# Refining a minibinder against a plant virus protease

The starting design is a 66-residue helical minibinder, and its target is the peptidase C4 domain of the Pea seed-borne mosaic virus genome polyprotein.

Target: AASLHFGLRDYNPIAQAVCRITNTGVDYDRSIFGIGFGQFLITNAHCFKLNEGETRIVSRHGQFTIEKTHSLPIHQVKDKDMVIVRLPKDFPPFPQRLQFRAPQEREKICLVGSNFQEKSIQSVITESCMTFKHNGGKYWKHWITTKEGHCGLPAVALKDGHIVGIHNLGGENTNINYFTPFDADILDKYLLNAEALQWTKGWKYNKNKVCWGGLELLD

Starting binder: SDEEEAEKMIDILIDTYLYLVYKNPKAARIVKKAIDSANRLDTPEERLDYLKKLFKTEEFKKIFNQ

A model of the two together, with the target as the first chain:
Amino acid sequence: AASLHFGLRDYNPIAQAVCRITNTGVDYDRSIFGIGFGQFLITNAHCFKLNEGETRIVSRHGQFTIEKTHSLPIHQVKDKDMVIVRLPKDFPPFPQRLQFRAPQEREKICLVGSNFQEKSIQSVITESCMTFKHNGGKYWKHWITTKEGHCGLPAVALKDGHIVGIHNLGGENTNINYFTPFDADILDKYLLNAEALQWTKGWKYNKNKVCWGGLELLD
Amino acid sequence: SDEEEAEKMIDILIDTYLYLVYKNPKAARIVKKAIDSANRLDTPEERLDYLKKLFKTEEFKKIFNQ
């Protein structure tokens, strides 16, 4: 088991749910991370570009290819850089044991990933840092070193091992990074009540849907 | 407050960066540098002054309208 901040917390269940998602189109090949839960995938809205090409998902189940990305049903979580993707019925399901909650001011978090080396998946756990709400809480701040392509990695609270958000932006000349937080009701409202959600095939990332409030504040 | 207003403007920059990062990498890098520059300033007043001037430039008006 991995060695953790309050003893021997095992982040392996979270790492086993982390996926690498590669969307390949005519002129691009983009990779991000996501979190599997049952027949669903949670990832950033901004990084999961749809409408053309194929999507490859590397996970604990190996590689799975969706030849027509536009066929994936997607629900955009309102006002967040977050989408829920409904995986095809023949995709092997993920366990539904992960716990999610909203982040708390000054609590320590780490990022949890997976090393998809041949024949095994190993937990990759970063250093920890305190997190702080940014503004009204649309984004939260962290100082864990990241690289391009690390979007979608779960931010995990050290106190209880709950997933509190997903990474979405790193600084270039500062150590300030941002993540999109979960709300306390992410399980009940979305993952365990997925049939009540509105699903869109051919979903495209659009700034009007992610929101652009506040420009009038410049007057 | 100045802090609240500056943080709202930083949210706009973050949203803009996330929209542009795969569509227009050059513009996205400009936005990311602006976020970094604002975050290096010590006080909310300095950050707000910087952001207000920045948002009024023709360069950023064009970026926001993409």
């Amino acid at each position: 088991a991995a060695s953790l901040h309050f003893g021997l917390r095992d982040y392996n269940p979270i790492a086993q749910a982390v996926c690498r998602i590669t969307n390949t189109g005519v002129d691009y090949d983009r990779s991000i991370f996501g979190i599997g839960f049952g027949q669903f995938l949670i990832t950033n809205a901004h990084c999961f570009k749809l409408n053309e090409g194929e999507t490859r998902i590397v996970s604990r189940h190996g590689q799975f290819t969706i030849e027509k990305t536009h066929s994936l049903p997607i629900h955009q979580v309102k006002d967040k850089d977050m989408v829920i993707v409904r995986l095809p019925k023949d995709f092997p399901p993920f366990p539904q044991r992960l716990q999610f909650r909203a982040p708390q001011e000054r609590e320590k978090i780490c990022l949890v990933g997976s090393n998809f080396q041949e024949k095994s998946i190993q937990s990759v756990i970063t250093e920890s840092c305190m997190t702080f709400k940014h503004n009204g809480g649309k984004y939260w701040k962290h100082w864990i070193t990241t690289k391009e392509g690390h979007c979608g990695l779960p931010a995990v609270a050290l106190k209880d091992g709950h997933i509190v958000g997903i990474h979405n932006l790193g600084g270039e000349n500062t150590n300030i990074n941002y993540f999109t937080p979960f709300d306390a009701d992410i399980l009940d409202k979305y993952l365990l009540n997925a049939e009540a959600l509105q699903w869109t095939k051919g979903w495209k990332y659009n700034k009007n849907k992610v929101c652009w409030g506040g420009l009038e504040l410049l007057d | 407050s100045d802090e609240e207003e500056a943080e709202k403007m930083i949210d706009i920059l973050i949203d803009t960066y996330l929209y542009l990062v795969y569509k227009n990498p050059k513009a996205a890098r400009i936005v990311k540098k602006a976020i970094d520059s604002a975050n290096r300033l010590d006080t909310p007043e300095e950050r707000l002054d910087y952001l207000k001037k920045l948002f009024k430039t023709e360069e950023f008006k064009k970026i926001f309208n993409q």

The binder's first helix supplies much of the interface. Its Asp11 hydrogen-bonds to target His134 and Asn135, Leu18 rests against target His46, Asp81 and Tyr139, and Tyr19 lies along target Tyr205 to Lys207. The second helix meets the target loop around Glu172.

All structures and outcomes here are computed, with no experimental confirmation. Each variant is built from, and compared with, the best design so far: the incumbent.

## Variant 1

How do glutamate in place of Asp15, lysine in place of Val21, leucine in place of Lys32 and methionine in place of Phe55 affect the bound state?

Prediction: It is stabilised, and this becomes the incumbent.

Glu15 keeps the salt bridge to target Lys138 and hydrogen bond to Tyr139, adding packing against that ring. Lys21 gains a salt bridge to target Glu148, Leu32 meets target Leu169, and position 55 shifts from target Leu218 to Leu215. No single replacement can claim the gain.

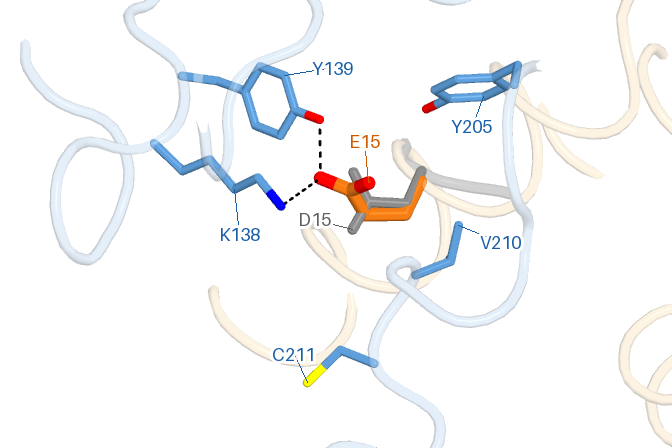
Glutamate (orange) in place of Asp15 (gray), with target Lys138, Tyr139 and Tyr205 (blue). In every panel, a dashed line is a polar contact in that particular model; some don't hold up in repeat predictions, and the text doesn't count them.

## Variant 2

Evaluate leucine in place of Met9, aspartate in place of Glu15, lysine in place of Leu32 and phenylalanine in place of Met55: better binder, worse or equivalent?

Prediction: About equivalent, so the incumbent stays.

Asp15 still bonds to target Lys138 and Tyr139, while Lys32 trades packing for a salt bridge to target Glu148. Lys21 survives these reversions, hinting that it mattered in variant 1.

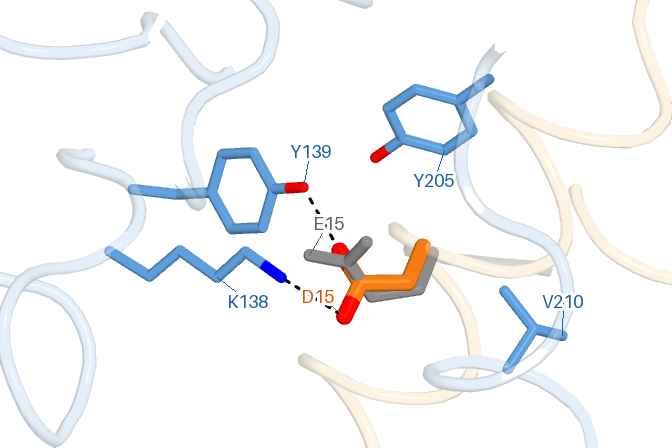
Aspartate in place of Glu15, with target Lys138 and Tyr139.

## Variant 3

Should arginine in place of Lys21, with histidine in place of Arg29, be avoided?

Prediction: Yes, binding drops.

Arg21 still pairs with target Glu148, but His29, on the second helix, offers target Glu172 a hydrogen bond instead of a salt bridge. Losing that charge pair is a plausible cause.

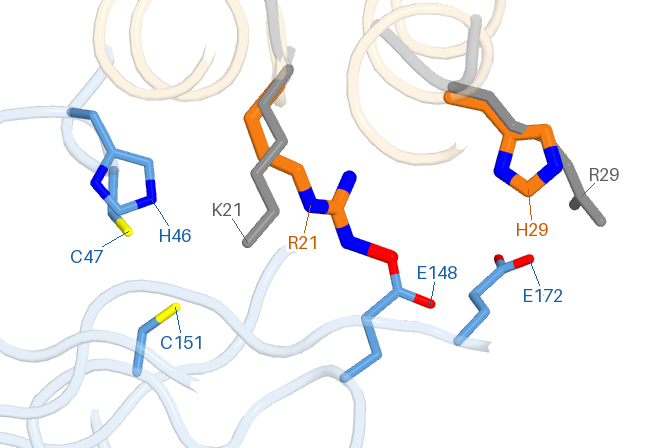
Arginine and histidine in place of Lys21 and Arg29, with target Glu148 and Glu172.

## Variant 4

Is binding preserved, improved or reduced with tyrosine in place of both Glu7 and Glu15, threonine in place of Leu18 and glutamate in place of Tyr22?

Prediction: Greatly reduced.

The old side chains formed salt bridges to target Lys141 and Lys138 and packed around target His46. The variant cannot be placed reliably, so its contacts explain nothing.

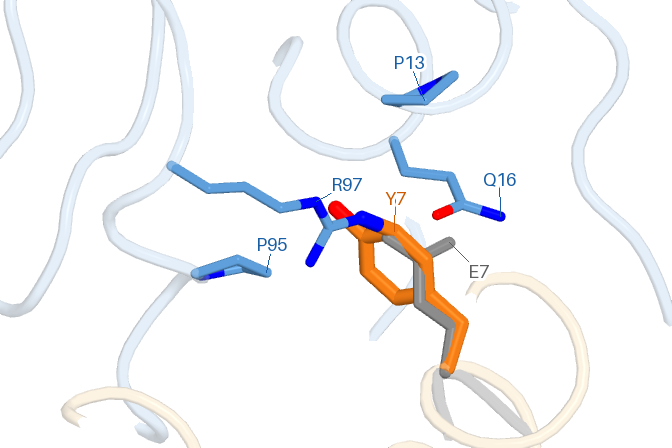
Tyrosine in place of Glu7, incumbent overlaid, with target Pro13, Gln16 and Arg97.

## Variant 5

Could you tell me whether leucine in place of Met9 and lysine in place of Leu32 improve affinity?

Prediction: No, affinity is roughly steady.

Leu9 adds contact with target Leu217. Lys32 leaves target Leu169 and Glu172 for bonds to target Glu148 and the Gly170 backbone, apparently an even exchange overall.

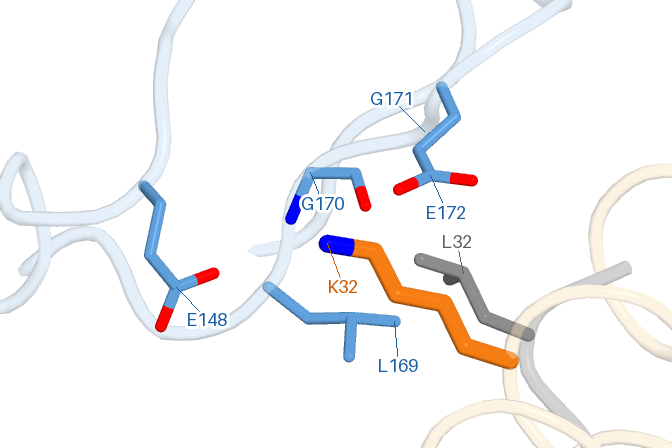
Lysine in place of Leu32, with target Glu148, Leu169 and Gly170.

## Variant 6

Is binding worse or better with aspartate in place of Glu15 and alanine in place of Leu18?

Prediction: Far worse.

No dependable bound arrangement emerges. Since Asp15 is tolerated in variant 2, suspicion falls on alanine, probably too small to fill leucine's place against target His46, Asp81 and Tyr139.

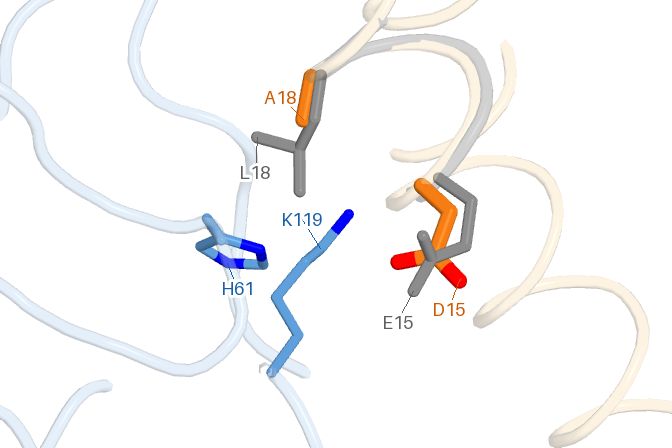
Aspartate and alanine in place of Glu15 and Leu18, incumbent overlaid, with target His61 and Lys119.

## Variant 7

What happens to the bound state with phenylalanine in place of Met9, tyrosine in place of Leu18, threonine in place of Lys21 and leucine in place of Phe64?

Prediction: It is slightly destabilised.

Tyr18 adds hydrogen bonds to target Asn168, but the short, neutral Thr21 loses the salt bridge to target Glu148, and Glu15 releases target Tyr139. These losses may narrowly outweigh the gains.

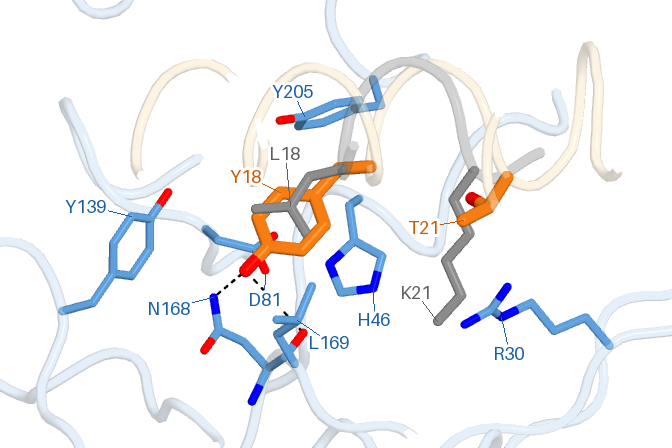
Tyrosine and threonine in place of Leu18 and Lys21, with target His46, Tyr139 and Asn168.

## Variant 8

Evaluate leucine in place of both Met9 and Phe64: better binder, worse or equivalent?

Prediction: Slightly better, making a new incumbent.

Leu9 touches target Leu217 as well as Leu218, which binder Lys56 now also engages. Leu64 keeps its backbone hydrogen bond to target Lys207 but loses packing against target Trp212 and Leu215. The added nonpolar contact may compensate.

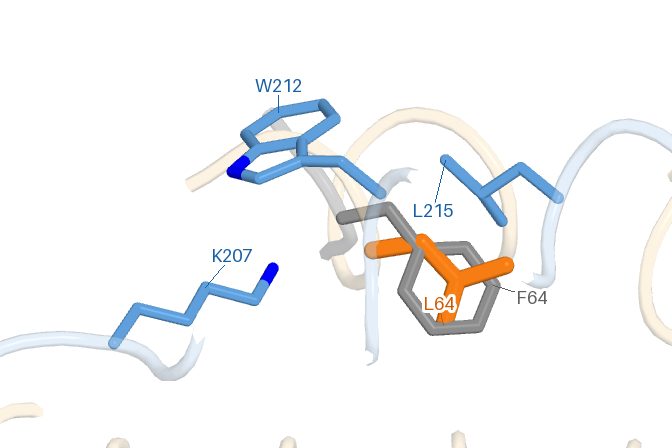
Leucine in place of Phe64, with target Lys207, Trp212 and Leu215.

## Variant 9

Should we avoid combining glutamine in place of Glu4, alanine in place of Leu9, methionine in place of Tyr22 and phenylalanine in place of Lys33?

Prediction: Not necessarily; it's about neutral.

Positions 4 and 33 only graze the target, Ala9 retains target Leu218, and Met22 preserves packing against target Arg30 and Cys47. Lys21 loses its salt bridge, so that pairing seems dispensable here.

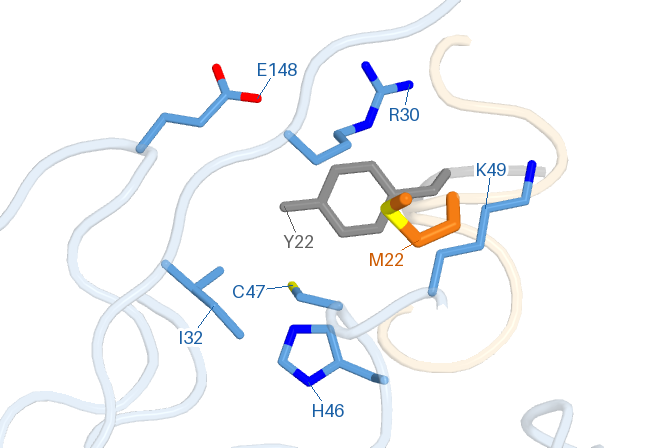
Methionine in place of Tyr22, with target Arg30, Cys47 and Lys49.

## Variant 10

Is binding preserved, improved or reduced with aspartate in place of Glu15 and glycine in place of Lys23?

Prediction: Preserved, and the incumbent stays.

Asp15 maintains the bonds to target Lys138 and Tyr139. Tyr19 gains a backbone hydrogen bond to target Lys49, while Leu18 slips off target Tyr139; the effects may cancel.

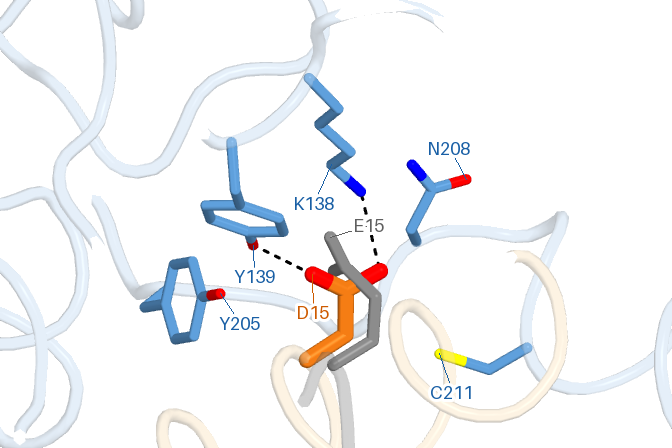
Aspartate in place of Glu15, with target Lys138, Tyr139 and Cys211.

## Variant 11

Do leucine in place of Ile10 and asparagine in place of Leu18 improve affinity?

Prediction: No, affinity drops.

Position 10 still meets target His134. Polar Asn18 keeps target His46 but loses Asp81 and Tyr139, making it the likelier cause.

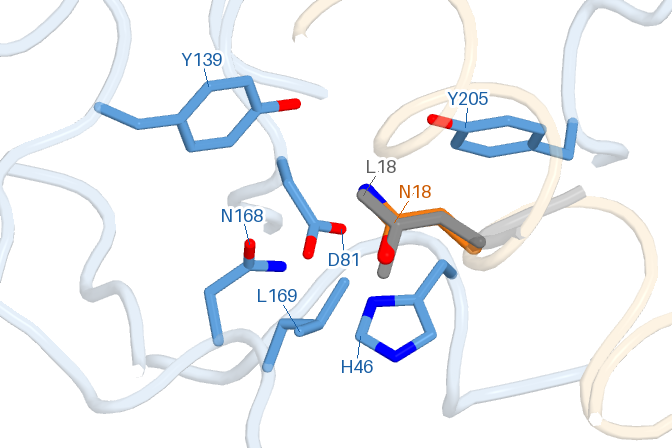
Asparagine in place of Leu18, with target His46, Asp81 and Tyr139.

## Variant 12

Is binding worse or better with glycine in place of Lys23 alone?

Prediction: Better, and this becomes the incumbent.

Neither residue at this loop position makes much contact, but Tyr19 gains packing and a backbone hydrogen bond with target Lys49. Glycine's flexibility may let the end of the helix settle closer. By comparison, Asp15 appears to mask this benefit in variant 10.

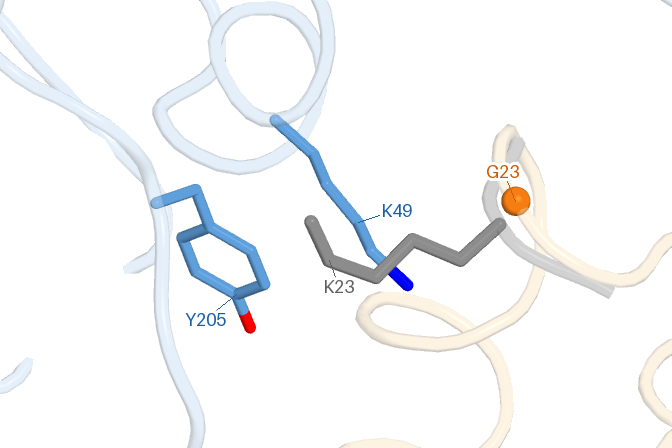
Glycine in place of Lys23, with target Lys49 and Tyr205.

## Variant 13

How do lysine in place of Leu32 and serine in place of Asn65 affect the bound state?

Prediction: It is destabilised.

Lys32 again bonds to target Glu148 and Gly170, and position 65 remains peripheral. Arg29, however, loses its salt bridge to target Glu172, echoing variant 3. Earlier variants tolerate Lys32, so the cause is uncertain.

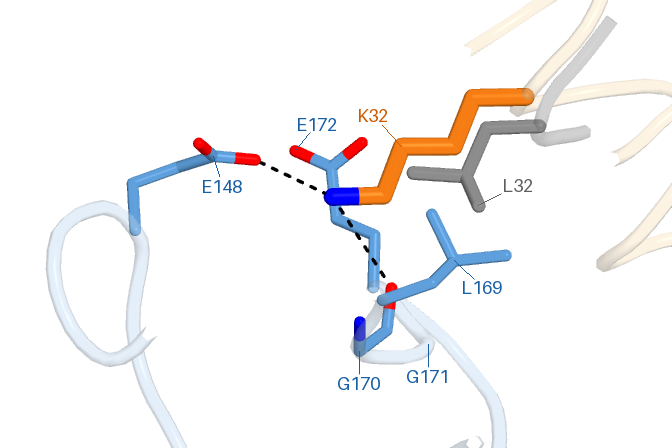
Lysine in place of Leu32, with target Glu148, Gly170 and Glu172.

## Variant 14

Evaluate tryptophan in place of Tyr19 and glutamate in place of Tyr22: better binder, worse or equivalent?

Prediction: About equivalent, and neither is kept.

Trp19, another broad aromatic, reproduces tyrosine's contacts. Glu22 loses target His46 but forms a salt bridge to target Arg30.

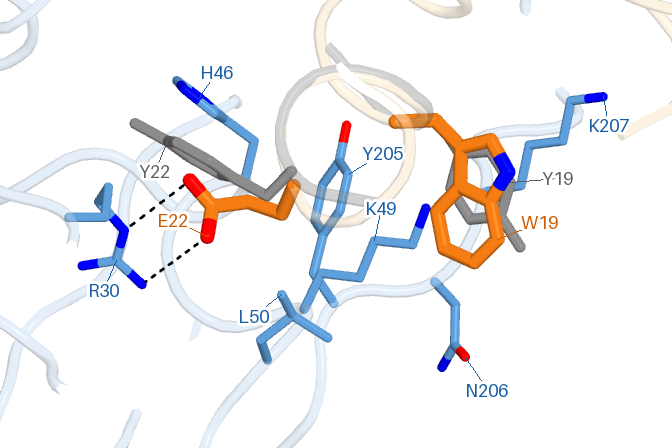
Tryptophan and glutamate in place of Tyr19 and Tyr22, with target Arg30, Lys49 and Tyr205.

## Variant 15

Should tyrosine in place of Leu18, on its own, be avoided?

Prediction: Yes, binding drops sharply.

Tyr18 hydrogen-bonds to target Asn168 and Leu169 but abandons target Asp81 and Tyr139. It retains those two in the milder variant 7, suggesting that fit at this spot matters more than extra bonds.

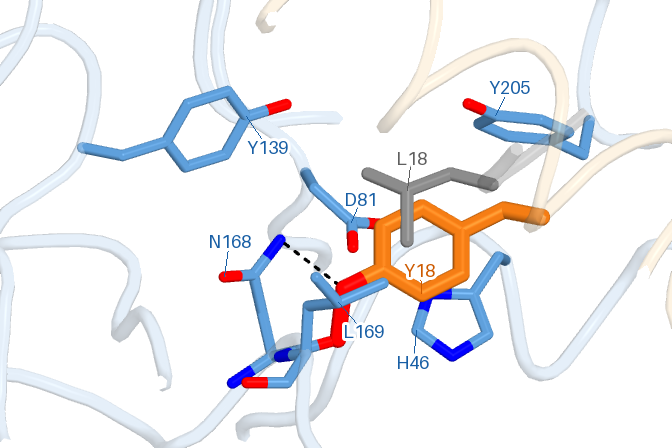
Tyrosine in place of Leu18, with target Asp81, Tyr139 and Asn168.

## Variant 16

Is binding preserved, improved or reduced with serine in place of Tyr19?

Prediction: Greatly reduced.

Ser19 hydrogen-bonds to target Lys49 and Trp212 but no longer covers target Tyr205 to Lys207. Given tryptophan's tolerance, a large ring is probably what counts.

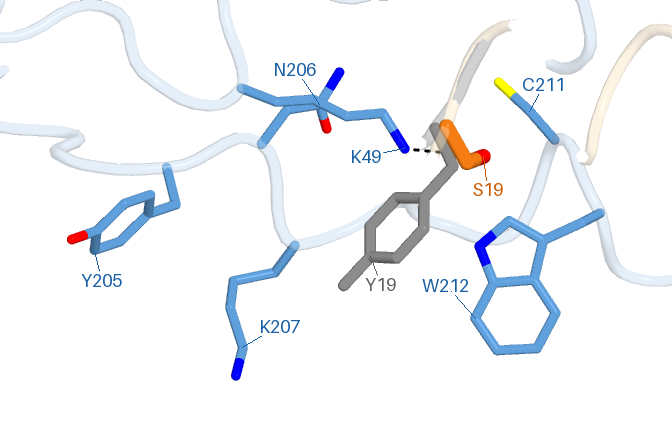
Serine in place of Tyr19, with target Lys49, Tyr205 and Trp212.

## Variant 17

Could you tell me whether aspartate in place of Glu15 and tyrosine in place of Leu18 improve affinity?

Prediction: No, affinity falls steeply.

Asp15 holds its bonds to target Lys138 and Tyr139, but Tyr18 again misses target Asp81 and Tyr139. A shorter neighbour evidently does not rescue the bulky ring.

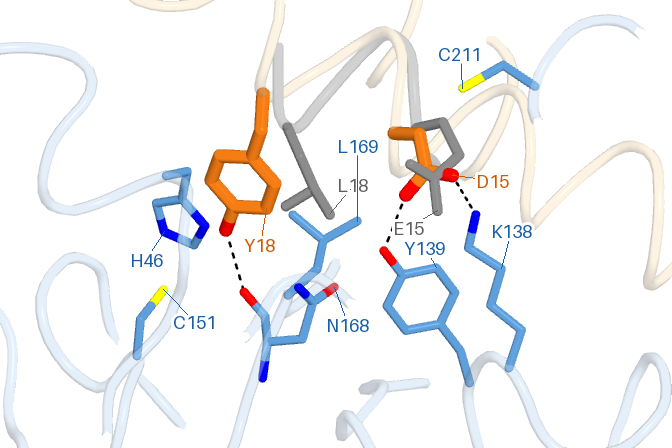
Aspartate and tyrosine in place of Glu15 and Leu18, with target Lys138, Tyr139 and Asn168.

## What this target wants

The best design is variant 12, predicted to bind far better than the start. It carries Leu9, Glu15, Lys21, Gly23, Leu32, Met55 and Leu64.

Final binder: SDEEEAEKLIDILIETYLYLKYGNPKAARIVLKAIDSANRLDTPEERLDYLKKLMKTEEFKKILNQ

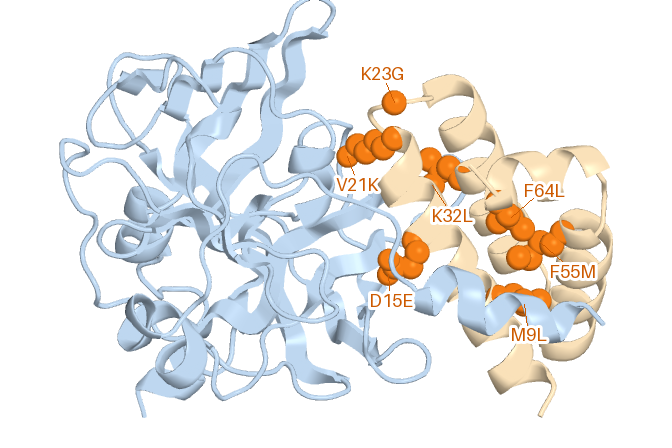
The final complex, with the target pale blue, the binder pale orange and changed side chains as orange spheres.

The predictions favor an interface anchored by the binder's first helix: leucine at 18 against target His46, Asp81 and Tyr139, a large aromatic at 19, and an acid at 15, preferably glutamate, facing target Lys138. They also favor glycine at 23 in the following loop. More tentatively, they support positive charges at 21 and 29, opposite target Glu148 and Glu172, and a nonpolar residue at 9. Position 22 appears permissive.

They disfavor smaller, polar or bulkier replacements for Leu18 and shrinking Tyr19 to serine. At these two positions, new hydrogen bonds do not appear to repay lost packing.